Designing a nanobody against accessory Sec system protein Asp3

The surface this nanobody covers on Asp3, an accessory Sec system protein from Lactobacillaceae, is a patch of mostly hydrophobic strand residues bordered by loops that carry lysines and exposed backbone. The structures here are computed rather than measured, so read every effect on binding as a prediction.

The target sequence is: MNFEIKWYQDNSDYFFYGSKVKFNHDKSVSFRNDIMSPGTSIVRWSSKLPFQSNRILMELPLLKRNQKYQLTVDSKSIPENKFFVLITFFDRFDNKVGMEVIKNSNQEFVYLEDAYNYQIELINKGARIIEFDKLVISDSVD

The starting nanobody is: EVQLVESGGGLVQAGGSLRLSCVASGITVRFNSMAWYRQPPGNERDWVATIYARLTFYADSVKGRFTVSRDNAKNTLYLQMNSLEPEDTATYYCWDNDNQIWGQGTLVTVSS

Predicted complex (target, then binder):
């Protein structure tokens, strides 16, 4: 599979305080925040679907437990390398059961055996500006 | 019902060390983005350090001198402060970014 994760104005949960966000014509996003501390979530996607709209856009794909996947990160920061991607896994009672830190633009992860849902976050690491295009989840090559 | 309680502040001479503690209740610190901030007298609250997903981040002014850590069994966040300088004098606050909750603060005074 090959699933593209985009940042949408209407669907994505993102940090507003002190933020200037531009949703570009090519569907990329320019995000600026000069006051956000490192470790703060910039934008979040969840595998749990909202049921409020007939045209619900799936934020994250359904993944198979214990399967390897590849995450590709198509995003840049100013200064360079001042963000990372975090995958958080939840059990069926919404308890956090694991985390995976993605530091590289292309990195493998395993969907945890105990996971029922997951979320993906873009985490500030000292960026003033983020130019975000997409994340891609694809099948991994063993 | 989330509460953060800092302790370990006090008076210390320049060059000395202190360890601050932040005991949390109503949350589990293991999975949250947890931070230390400080407010020098008469100034704005400044970011000091963050711990999230086993990663640590530090303000340039404290790199190499301060270490943030946590003890998941005690649900406690720590700030180890070494080589303290008078400029480190401030009220230090624990911050849970996930719940947007501050502690009450603990005062650190560094004398020359």

The target's strands supply F84, L86, V97, G98, M99, V101 and I123, while its loops supply S37 to T40, K96, K103 and K125. Numbering runs sequentially along each chain and follows no antibody scheme. Every replacement is made in the binder, on the current lead, which at first is the starting design.

What happens with Y52F, which takes the hydroxyl from a CDR2 tyrosine that rests on target L86, M99 and I123 and hydrogen-bonds to E121? The variant is expected to be a weaker binder and is set aside. It has no reliably modeled position on the target, so blaming the lost hydrogen bond is only a guess.

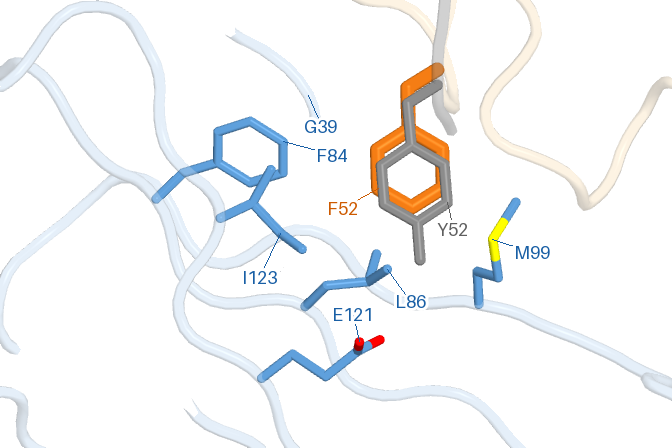
Y52F is shown with the old side chain in gray, the new one in orange, and target residues including L86, M99, E121 and I123 in blue. Each close-up shows one of several predicted models, with close polar atoms joined by dashes; the text counts only contacts that most of the models share.

How do F31Y, L55F and Q100K fare together? In CDR1, F31 lies against target K96, G98 and M99, with a backbone hydrogen bond to K96. In CDR2, L55 touches target F84 and V101, while Q100 in CDR3 makes no lasting contact. The combination is predicted to be beneficial and becomes the current lead. Y31 adds packing and a hydrogen bond to the backbone of target V97, F55 reaches target K125, and K100 stays unengaged. Binder R54 now meets target V101, close to K103. The fuller contacts may explain the gain, though no single replacement can be credited.

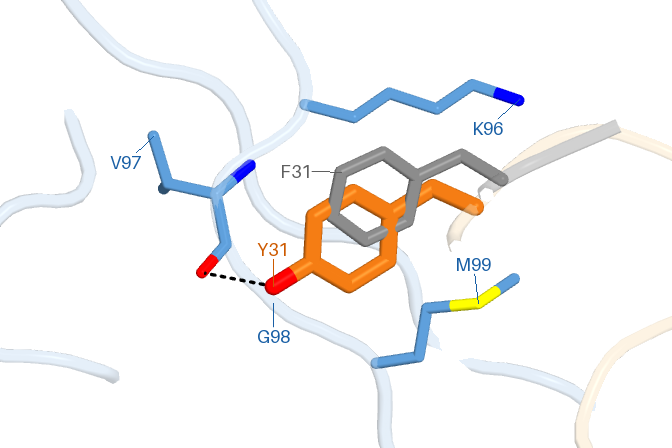
F31Y is shown beside target K96, V97, G98 and M99.

What does Y52F do in this new setting, where the tyrosine still contacts target L86, M99, I123 and E121? It is predicted to be neutral, and the current lead keeps Y52. The phenylalanine holds the same hydrophobic contacts and adds target G39, and binder T50 bonds to the backbone of target P38. These gains may offset the loss of the E121 bond and of binder F57's contact with G39.

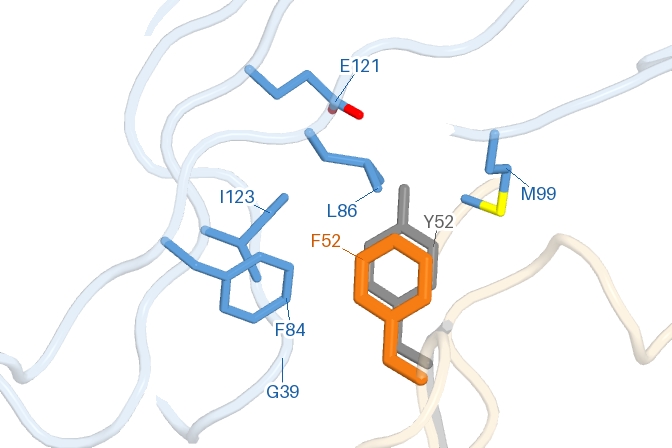
Y52F is shown among target G39, L86, M99, E121 and I123.

What if D98L puts leucine in place of the CDR3 aspartate that forms a salt bridge with target K96? A much weaker binder is expected, and D98 stays. The variant cannot be placed on the target with confidence, but leucine has no charge to pair with lysine, which is the likely cost.

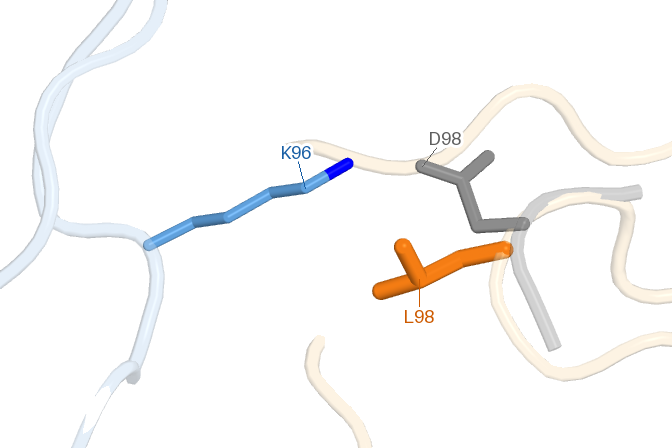
D98L is shown near target K96, with the variant laid onto the earlier design's pose.

What comes of combining N32W, Y52S and F55W? Binder N32 hydrogen-bonds to target K96, Y52 covers target L86, M99 and I123 while bonding to E121, and F55 lies on target F84, V101 and K125. The set is predicted to be strongly deleterious and is dropped. No dependable pose emerges. Serine may leave the hydrophobic patch uncovered, or the tryptophans may crowd their sites, but these effects cannot be separated.

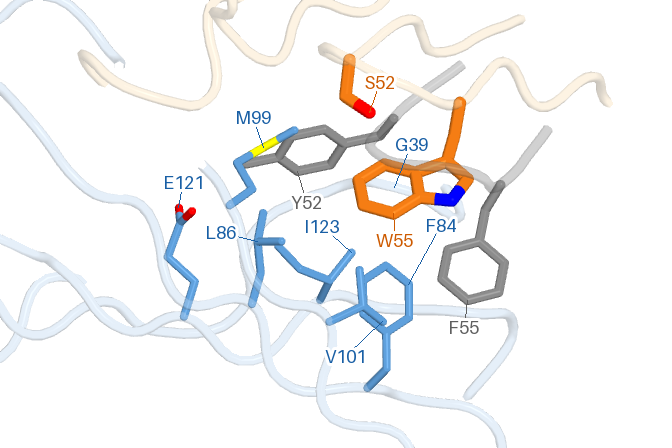
Y52S and F55W are shown with target F84, L86, M99, V101 and I123.

Suppose Y31F and F55L restore two starting residues while R54T changes a third: how does the variant compare? Y31 bonds to the backbone of target V97, F55 spans target F84, V101 and K125, and R54 touches V101 near the like-charged target K103. The net effect is predicted to be neutral, so the current lead stands. F31 loses the V97 bond, L55 keeps only F84, T54 just grazes V101, and binder F57 gains F84. Relief of charge repulsion may balance the lost contacts.

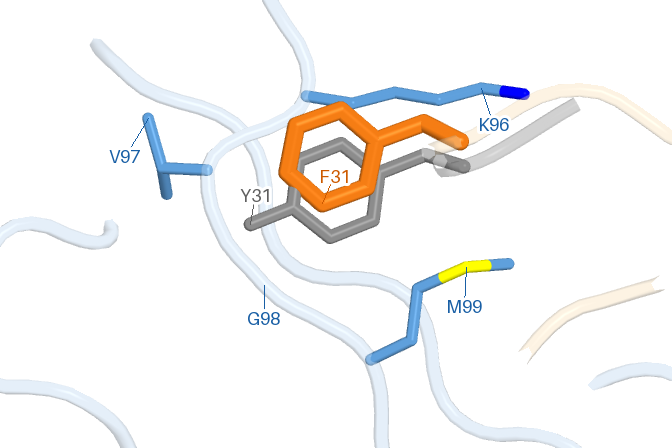
Y31F is shown against target K96, V97, G98 and M99.

What about R54E alone, reversing the charge of the arginine that rests on target V101 beside K103? This variant is expected to be a stronger binder and takes over as the current lead. E54 gives up the V101 contact and forms a salt bridge with K103, so the benefit probably comes from turning repulsion into attraction.

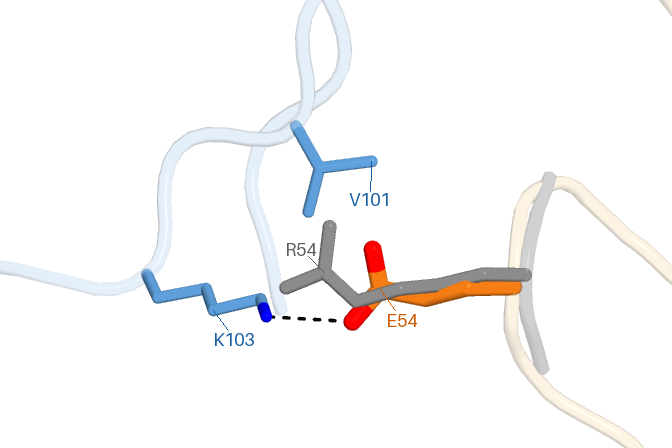
R54E is shown with target V101 and K103.

How does the interface respond to Y31E, T50K and F55Y? Y31 lies along target K96 to M99, T50 in CDR2 only brushes target P38 and G39, and F55 sits on target F84 and V101. Together the replacements are predicted to be highly deleterious, and none is kept. The nanobody adopts a different pose, with a backbone hydrogen bond between E31 and target K103, K50 reaching target M99 and V101, and Y55 against target P38, G39, F84 and K125. Losing the ring at 31 or putting a long, charged side chain at 50 could have unsettled the original arrangement.

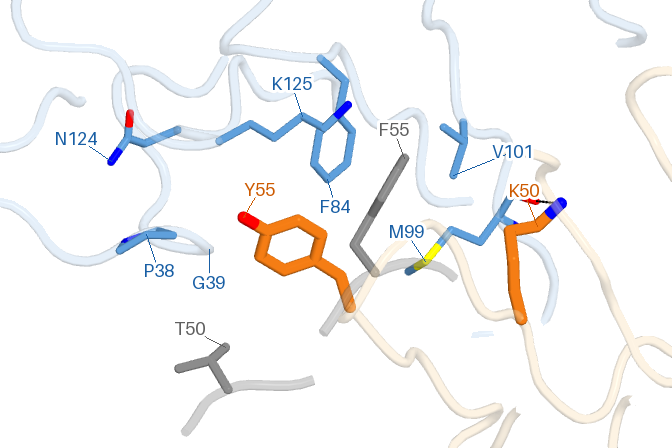
F55Y and T50K are shown with target P38, G39, F84, M99, V101 and K125.

With E54 in place, what does Y52F do? Here the tyrosine touches target G39, L86 and I123 and bonds to E121. The replacement is predicted to be beneficial and joins the current lead. F52 loses the E121 bond but adds target M99, while binder N97 gains a hydrogen bond to target T40 and binder F57 leaves G39. The same replacement has now been predicted to be deleterious, neutral and beneficial in different backgrounds. Its neighbors may alter how the ring seats, though the contacts do not fully explain the differences.

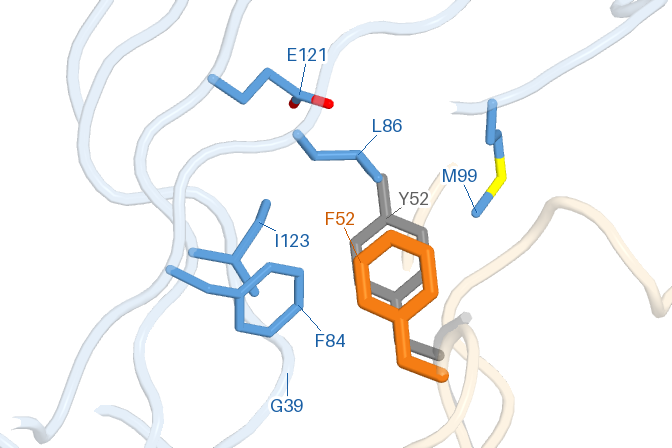
Y52F is shown surrounded by target G39, F84, L86, M99, E121 and I123.

Does it matter if N97Q lengthens the CDR3 side chain that hydrogen-bonds to target T40? Binding is expected to be about the same, and N97 is retained. The glutamine leans on T40 without the hydrogen bond, suggesting that either kind of contact serves here.

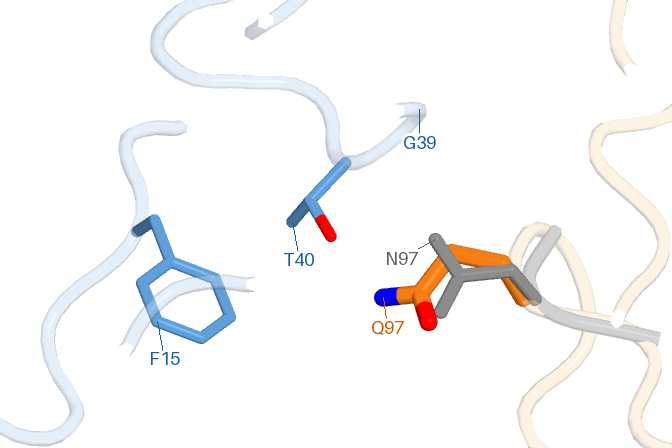
N97Q is shown near target F15, G39 and T40.

How does D98L behave in the current lead, where the aspartate still pairs with target K96? It is again predicted to be strongly deleterious and is rejected. Leucine makes only glancing contact with target R44 and K96. Binder Y31 and N97 lose their bonds to target V97 and T40, although binder T50 gains one to the backbone of target P38. A large penalty in two backgrounds suggests that the salt bridge anchors this side of the interface.

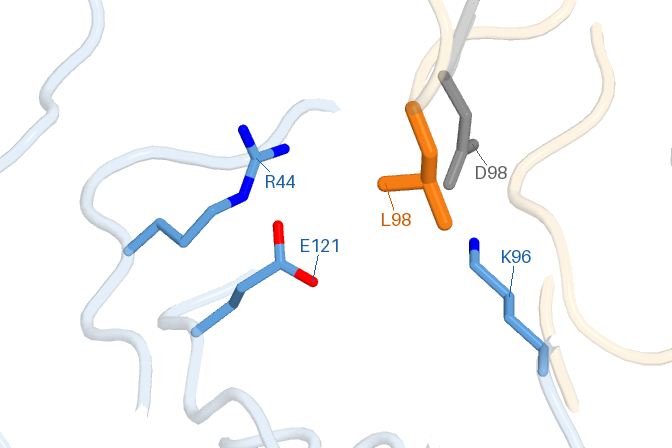
D98L is shown with target R44, K96 and E121.

What follows when F55W enlarges the ring that now contacts target F84, V101, K103 and K125? The result is expected to be a weaker binder, so F55 remains. Tryptophan touches the same residues, which leaves the loss unexplained by contacts, though its bulk may fit less comfortably.

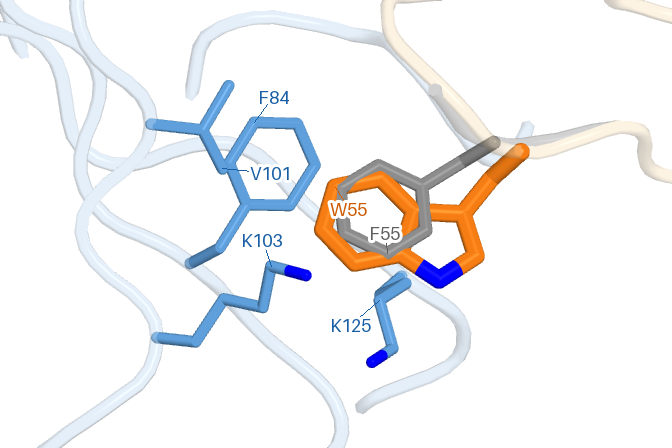
F55W is shown beside target F84, V101, K103 and K125.

Where do Y31F, F55L and D98N leave the design? Y31 lies along target K96 to M99 and bonds to V97, F55 covers target F84, V101, K103 and K125, and D98 pairs with K96. This combination is predicted to be deleterious and is not carried forward. F31 loses the V97 bond and the G98 contact, L55 reaches only F84 and V101, and N98 scarcely meets K96. Binder N32 and E54 also let go of K96 and K103, while binder F57 gains F84. Poorer engagement of these lysines is a plausible cause, but it cannot be assigned to one replacement.

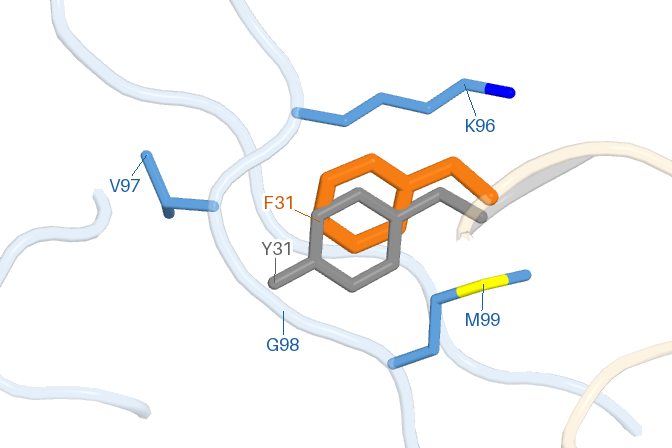
Y31F is shown alongside target K96, V97, G98 and M99.

What is the effect of F57Q, which swaps a CDR2 ring lying on target P38 and K125 for a polar amide? A weaker binder is expected, and the current lead keeps F57. Glutamine retains P38 but not K125, and binder F55 slips off target V101. The ring at 57 may therefore both cover the target and steady its neighbor.

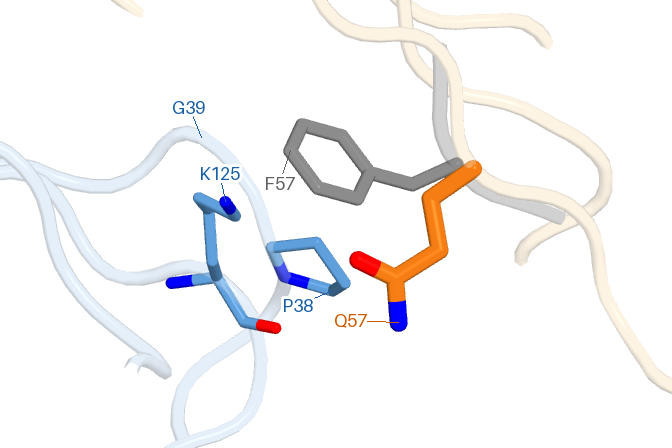
F57Q is shown with target P38, G39 and K125.

How do N32I, F55Y and F57Y work out? N32 hydrogen-bonds to target K96, F55 rests on target F84, V101, K103 and K125, and F57 touches target P38 and K125. The variant is expected to be a far weaker binder and is discarded. Its placement is too uncertain to read contacts from. Isoleucine's side chain cannot bond to K96, and the new hydroxyls may be awkward to bury, but neither explanation is tested alone.

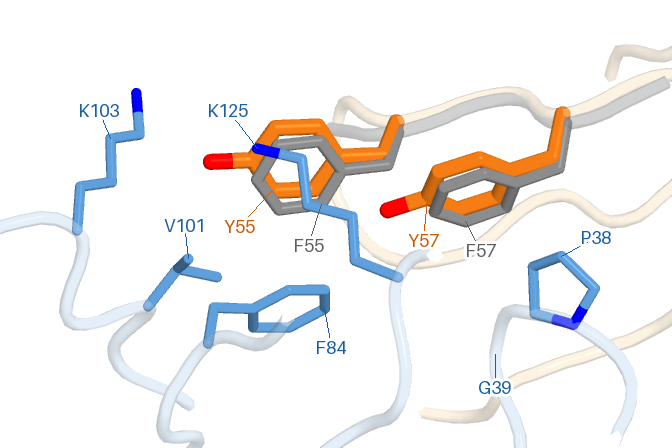
F55Y and F57Y are shown among target P38, F84, V101, K103 and K125.

The best design overall carries F31Y, Y52F, R54E, L55F and Q100K. Its interface is modeled with confidence, and it is expected to be a much stronger binder than the starting nanobody.

Its sequence is: EVQLVESGGGLVQAGGSLRLSCVASGITVRYNSMAWYRQPPGNERDWVATIFAEFTFYADSVKGRFTVSRDNAKNTLYLQMNSLEPEDTATYYCWDNDNKIWGQGTLVTVSS

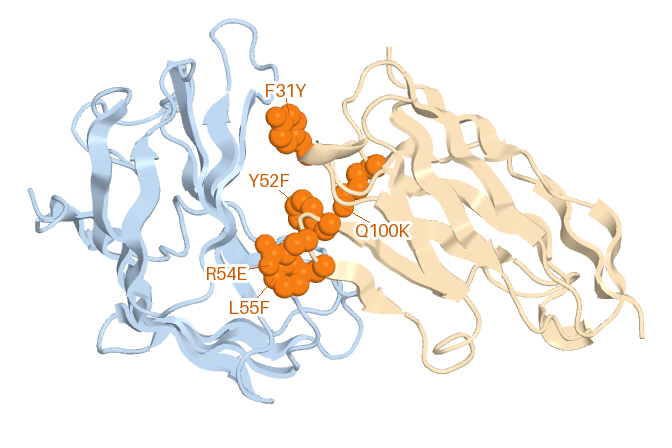
The final complex is shown with the target in pale blue, the binder in pale orange, and side chains that differ from the start as orange spheres.

For this target, the predictions favor aromatic rings over the hydrophobic patch and acidic side chains facing the lysines beside it. Binder D98 pairing with target K96 and binder E54 pairing with target K103 each have support from single replacements. Phenylalanine suits binder position 52 over target L86, M99 and I123, although it beats tyrosine only in the background containing E54. It also suits position 55 over target F84 and V101, and position 57 against target P38 and K125. Tyrosine at 31 along target K96 to M99 and asparagine at 32 beside K96 belong to the favored design, but were changed only in combinations. Binder S33 and N97 add hydrogen bonds to target G39 and T40, with glutamine tolerated at 97.

The predictions disfavor removing the charge at 98, keeping arginine at 54, enlarging 55 to tryptophan and trading the ring at 57 for glutamine. With less certainty, because the replacements came in groups, they also argue against hydrophobic residues at 32, serine at 52, tyrosine at 55 or 57, glutamate at 31 and lysine at 50.